Interviewer: What surface of the target does this minibinder cover?

Designer: A largely hydrophobic patch of helix, strand and loop on Entamoeba small nuclear ribonucleoprotein E. Every structure and binding effect here is a computed prediction, not a measurement.

Interviewer: The target sequence is: MNRTKMTKAMILPVKFIVNLAKHKQRVSIWLFENTALRIEGTLSGFDQYINLVLTDTEEVYLKTNTRRKIGTILLKGENISVISKIEVR

The starting binder is: PEPIPEALRRFEARASRILDRIDELAERAKDLPQFEDTMNSPYLFFVLLMKFISLVKQYAGDPALAAEYARKTERQALMVESVLDRVQAALDN

The two are predicted to dock like this:
Amino acid sequence: MNRTKMTKAMILPVKFIVNLAKHKQRVSIWLFENTALRIEGTLSGFDQYINLVLTDTEEVYLKTNTRRKIGTILLKGENISVISKIEVR
Amino acid sequence: PEPIPEALRRFEARASRILDRIDELAERAKDLPQFEDTMNSPYLFFVLLMKFISLVKQYAGDPALAAEYARKTERQALMVESVLDRVQAALDN
């Protein structure tokens, strides 16, 4: 079973974020300590500390399912729990 | 204050346990469509954890910088572990 698969699994996450930024993908961001809202936005760039530049960004309030547009932001990687791709139809 | 070689051994042991846990949860999640790509973030922030550990090593001769990166290492480890707790809870339900 399997020592080699661990090495491969560590390489793929960097490719994940590179691909999202390369294609300007819409992403949903779960915040580390704030579970009342998520951040949605277009991933414009990132750095080695996984700080994100998001454009056309919205706060999405989960309890009320309401949205507030907040423009372009820098989101510090230390505040991010999950980054996921939003499928656009 | 904890000597840097001892702190590094502790950090590396914790990182090894975190990676094992990430791999275990990834195996549980791999065939569940609602968890597709869920494990990408834990692996990504594990890479950042390893970066901070390498900076503690790089600046071992500078106590102030080594201490700063050690604090970042502790916080990053806690963040990844917290995300894994949330993923595990979701998988258990």
């Amino acid at each position: 079973m399997n020592r080699t698969k661990m090495t491969k699994a560590m390489i793929l996450p960097v490719k994940f974020i590179v691909n999202l930024a390369k294609h300007k993908q819409r992403v949903s961001i779960w915040l580390f300590e704030n579970t009342a809202l998520r951040i949605e936005g277009t991933l414009s760039g990132f750095d080695q500390y996984i700080n994100l530049v998001l454009t056309d960004t919205e706060e999405v309030y989960l309890k009320t399912n309401t949205r507030r547009k907040i423009g372009t932001i820098l989101l510090k990687g230390e505040n991010i729990s999950v980054i996921s791709k939003i499928e656009v139809r | 204050p904890e000597p840097i070689p001892e702190a590094l051994r502790r950090f590396e042991a914790r990182a090894s346990r975190i990676l094992d846990r990430i791999d275990e949860l990834a195996e549980r999640a791999k065939d569940l469509p609602q968890f597709e790509d869920t494990m990408n973030s834990p692996y990504l922030f594990f890479v950042l954890l390893m970066k901070f550990i390498s900076l503690v090593k790089q600046y071992a001769g500078d106590p102030a910088l080594a201490a700063e990166y050690a604090r970042k290492t502790e916080r990053q480890a806690l963040m990844v572990e917290s995300v894994l707790d949330r993923v595990q809870a979701a998988l258990d339900n």

What is the effect of the binder mutations Leu19Phe/Phe52Ile?

Designer: Negative, as predicted. Originally, Leu19 touches target Met6 and Phe52 rests against target Tyr49. The mutant cannot be placed reliably, so its contacts are unknown.

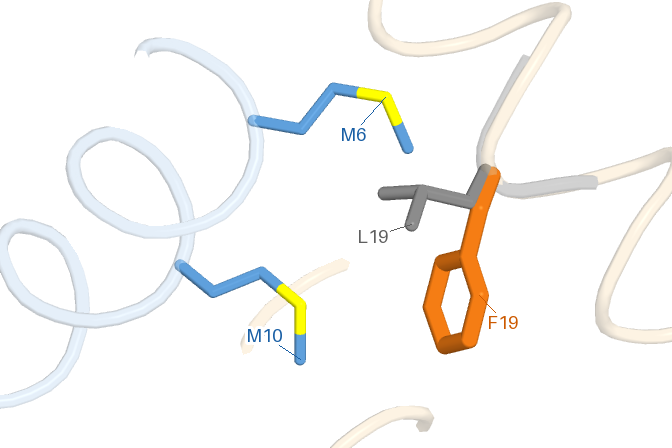
Leu19Phe overlaid on the earlier pose near target Met6 and Met10, with the old side chain gray, the new orange and target residues blue. Dashes in these pictures mark polar contacts in a single prediction; the discussion ignores those that don't recur across predictions.

Interviewer: Would ordering Leu44Phe/Phe45Trp/Lys51Leu give me a better binder?

Designer: No, a worse one is predicted, with no dependable pose. Leu44 and Phe45 normally meet around target Ile50, where larger rings may not fit.

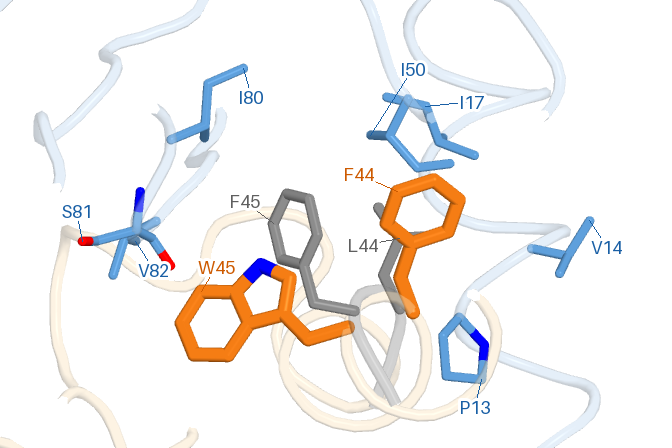
Leu44Phe/Phe45Trp overlaid on the earlier pose near target Ile17, Ile50 and Ile80.

Interviewer: How does Lys51Thr fare against the best design so far?

Designer: It fares worse in the prediction. Lys51 only grazes target Gln48, which hardly explains why the pose becomes uncertain.

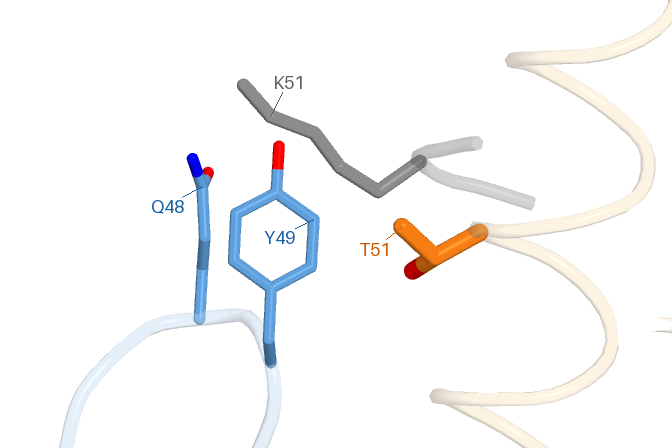
Lys51Thr beside target Gln48 and Tyr49.

Interviewer: What is the effect of Asp37Val/Arg75Glu?

Designer: Negative, computationally, and the placement is unclear. Asp37 lies against target Phe16, while Arg75 forms a salt bridge with target Glu78. Glutamate could turn that attraction into repulsion.

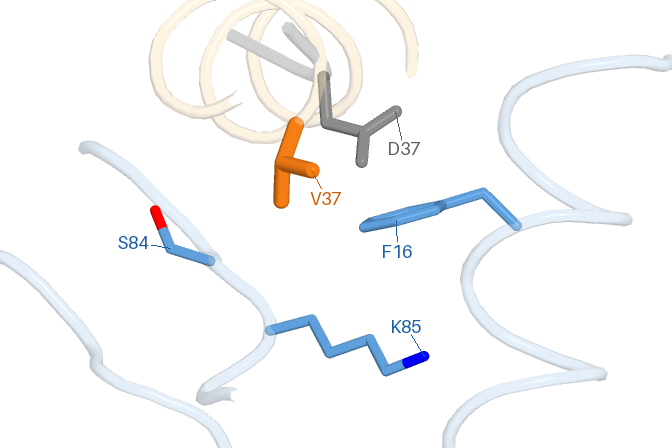
Asp37Val beside target Phe16, Ser84 and Lys85.

Interviewer: Would Tyr43Trp/Leu44Val/Val83Asn be a better binder?

Designer: No, it is modelled as worse. Tyr43 and Leu44 share target Pro13, and Val83 meets target Ser81. A shorter side chain at 44 might leave a gap, but no reliable pose confirms that.

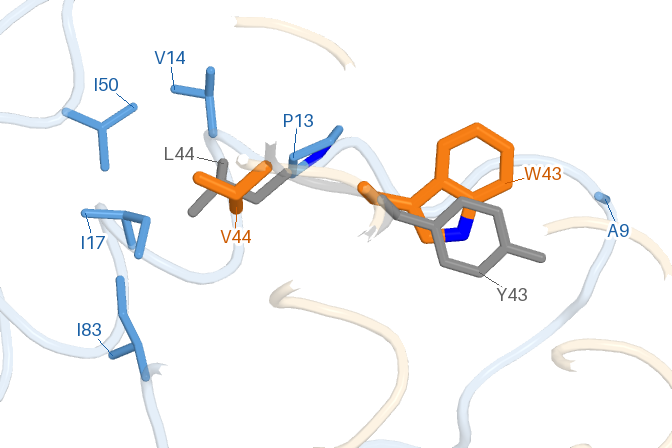
Tyr43Trp/Leu44Val beside target Ala9, Pro13 and Ile17.

Interviewer: How does Ser41Leu/Phe45Leu/Phe46Leu fare?

Designer: Worse, by prediction, with its pose unresolved. Ser41 hydrogen-bonds to the backbone of target Ile83, which leucine's side chain cannot do. The mutant also gives up Phe45's ring against target Ile50 and Ile80, while Phe46 has no steady contact to lose.

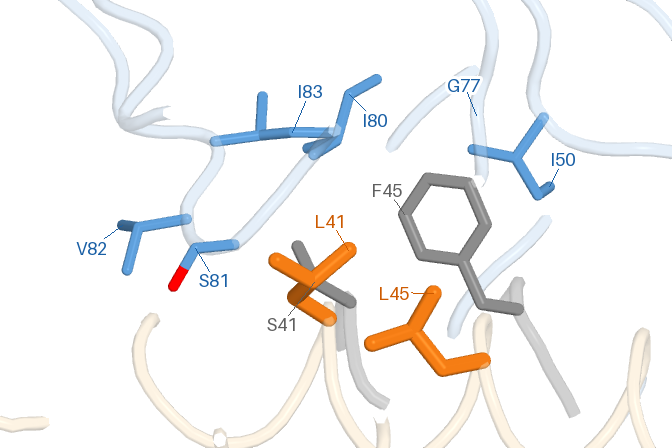
Ser41Leu/Phe45Leu beside target Ile50, Ile80 and Ile83.

Interviewer: What does Tyr43Phe do to binding?

Designer: The predicted effect is negative. Tyr43 lies against target Ala9 and Pro13. Removing just its hydroxyl leaves the pose uncertain, which those contacts don't explain.

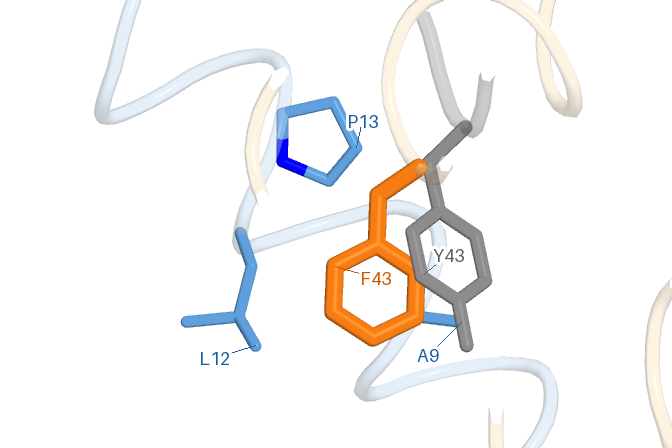
Tyr43Phe beside target Ala9, Leu12 and Pro13.

Interviewer: Would ordering Leu44Trp/Arg75Asn/Val83Tyr improve on what I have?

Designer: No, expect a worse binder. No clear placement emerges. Tryptophan may crowd target Pro13, Ile17 and Ile50, and asparagine cannot keep the salt bridge to target Glu78.

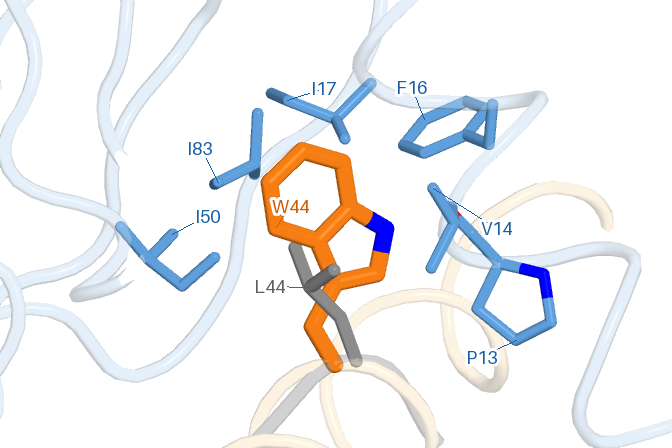
Leu44Trp overlaid on the earlier pose near target Pro13, Ile17 and Ile50.

Interviewer: How does Leu48Met compare?

Designer: It is predicted to fare worse, without a settled pose. Leu48 sits against target Tyr49, and the more flexible methionine may support that ring less well.

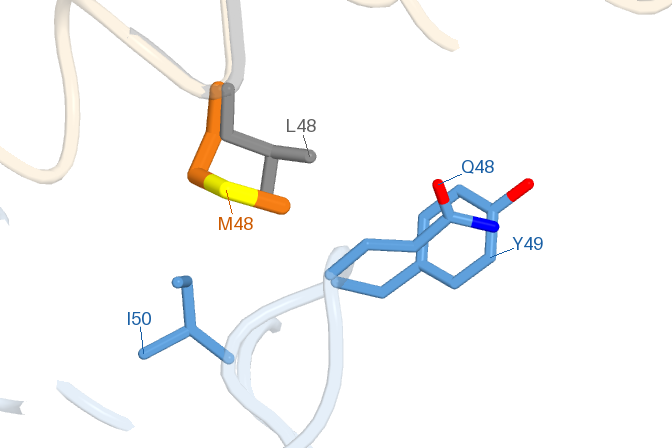
Leu48Met overlaid on the earlier pose near target Gln48, Tyr49 and Ile50.

Interviewer: And the effect of Lys51Ile?

Designer: Negative, as modelled, and the mutant has no trustworthy placement. Like threonine, isoleucine is branched near the backbone and uncharged, so lysine's reach toward target Gln48, its charge or its helix preference may matter.

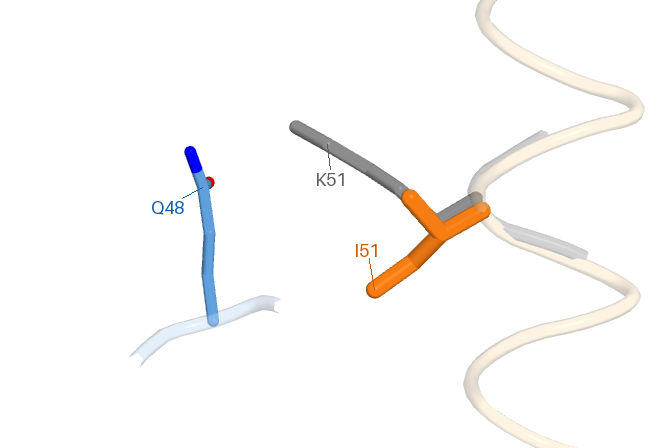
Lys51Ile overlaid on the earlier pose near target Gln48.

Interviewer: Would Leu55Asp/Leu65Lys, still on the starting design, give me a better binder?

Designer: Yes, a far better one is predicted, and both mutations carry forward. Neither leucine has a steady target contact, but Asp55 touches and hydrogen-bonds to target Tyr49, whose hydroxyl suits a carboxylate. Binder Lys51 now rests on target Gln48 and Tyr49, and binder Leu48 reaches target Gly77, though some contacts elsewhere go, including binder Val83 with target Ser81. Lys65 stays off the target, so Asp55 is the likelier cause, although it isn't tested alone.

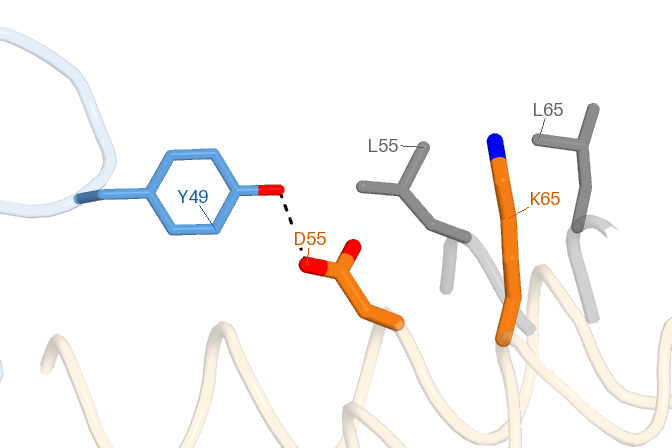
Leu55Asp/Leu65Lys shown with target Tyr49.

Interviewer: How does Lys51Thr fare on this new background?

Designer: Far worse, by prediction. Threonine keeps the contact with target Tyr49 but loses target Gln48, suggesting that lysine's length lets it span both. Binder Phe52 also leaves target Glu78, while binder Met79 gains target Ile80.

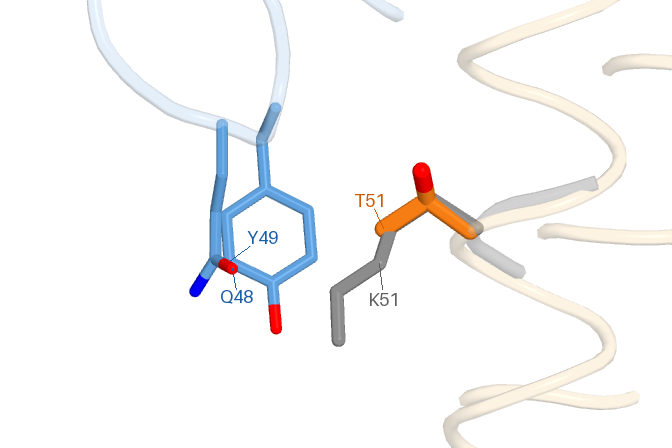
Lys51Thr beside target Gln48 and Tyr49.

Interviewer: What is the effect of Asp20Gln/Met79Phe/Arg86Tyr?

Designer: Strongly negative in the prediction. Asp20 forms a salt bridge with target Lys5, Met79 lies on target Phe32 and Ser81, and Arg86 brushes that serine. Lost charge pairing or crowding by rigid rings could contribute, but the mutant's pose is too uncertain to tell.

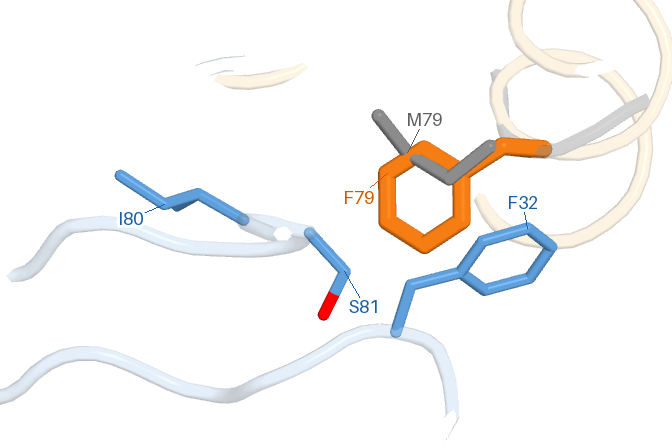
Met79Phe overlaid on the earlier pose near target Phe32, Ile80 and Ser81.

Interviewer: Would ordering Leu19Glu/Leu44Ile get me a better binder?

Designer: No, a far worse one is expected, with no reliable placement. Leu19 touches target Lys5, Met6 and Ala9, and Leu44 nestles among target Pro13, Phe16, Ile17 and Ile50. Glutamate may spoil the nonpolar packing, and isoleucine's branching may fit poorly.

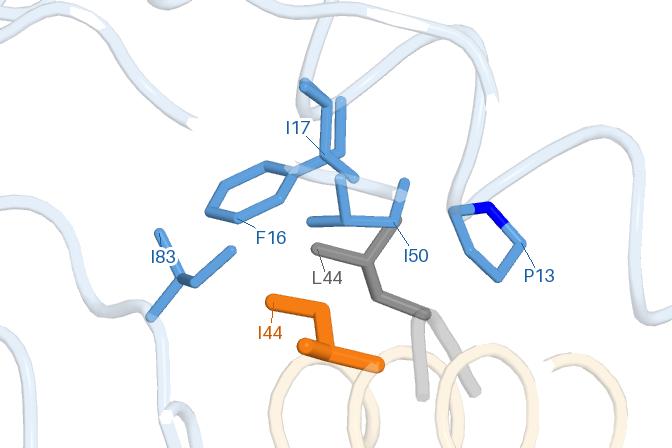
Leu44Ile beside target Pro13, Phe16, Ile17 and Ile50.

Interviewer: How does Val47His fare against the best design so far?

Designer: It fares better in the prediction and is kept. Valine touches target Met10 and Pro13, whereas histidine retains only the proline. Binder Val83 regains target Ser81, and binder Leu19 shifts from target Met6 to Met1. A ring may sit well against proline, but the contacts don't clearly explain the gain.

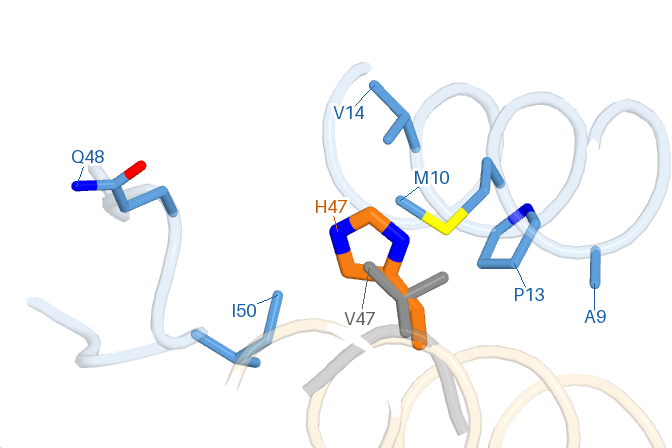
Val47His beside target Met10, Pro13 and Val14.

Interviewer: What is the effect of Glu6Ala/Pro42Ala/Phe46His?

Designer: Positive, as computed, and all three are kept. Binder positions 6 and 42 have no steady target contact before or after, and His46 gives up phenylalanine's contact with target Ala9. Binder Asp37, however, gains target Ser84 and Lys85, hydrogen-bonding to the latter's backbone, while binder Leu19 and Phe52 lose target Met1 and Glu78, respectively. Replacing proline may let the second helix settle differently, though no single mutation can take the credit.

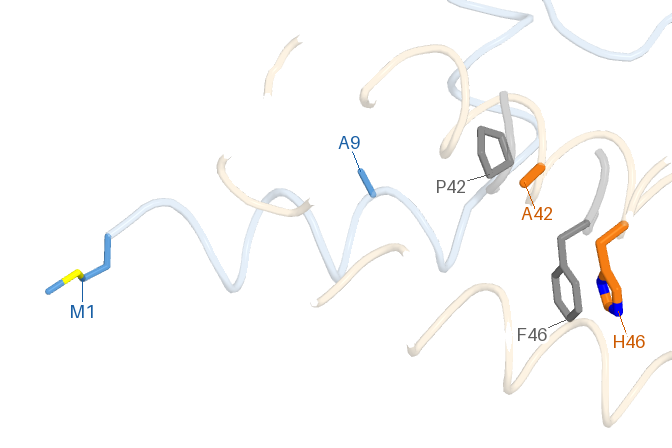
Pro42Ala/Phe46His shown with target Met1 and Ala9.

Interviewer: Which design is best overall?

Designer: The one carrying Glu6Ala/Pro42Ala/Phe46His/Val47His/Leu55Asp/Leu65Lys, which has a confidently modelled interface and is predicted to bind far better than the start: PEPIPAALRRFEARASRILDRIDELAERAKDLPQFEDTMNSAYLFHHLLMKFISDVKQYAGDPAKAAEYARKTERQALMVESVLDRVQAALDN

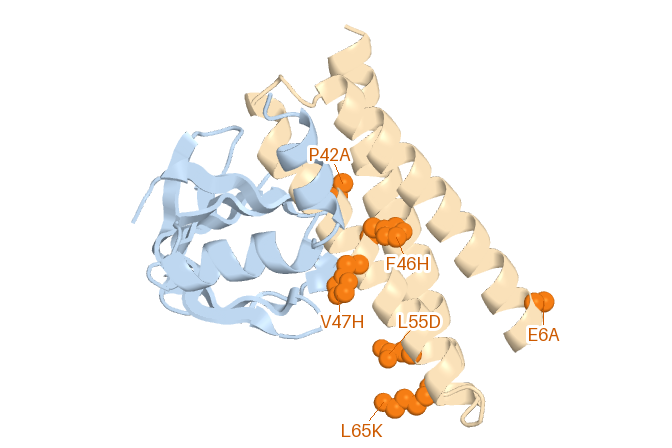
The final complex, with the target pale blue, the binder pale orange and side chains that differ from the start as orange spheres.

Interviewer: So what does this target want from a binder?

Designer: The predictions favor a hydrophobic center on the binder's second helix, with Leu44 and Phe45 around target Ile50, and Leu48 and Phe52 against target Tyr49. They favor polar residues around it: Asp55 bonding to that tyrosine, a long Lys51 spanning target Gln48 and Tyr49, His47 over target Pro13, and Asp37 and a small Ser41 bonding to the target's strand backbone. On the binder's third helix, Met79 and Val83 cover target Ser81, while Lys72 and Arg75 pair with target Glu78 and Glu33, respectively.

The predictions disfavor threonine or isoleucine at binder position 51 and, in the starting design, methionine at 48 or phenylalanine at 43. Reshaping Leu44 or Phe45, or removing Arg75's positive charge, also looks unfavorable, though that evidence comes only from combined mutations.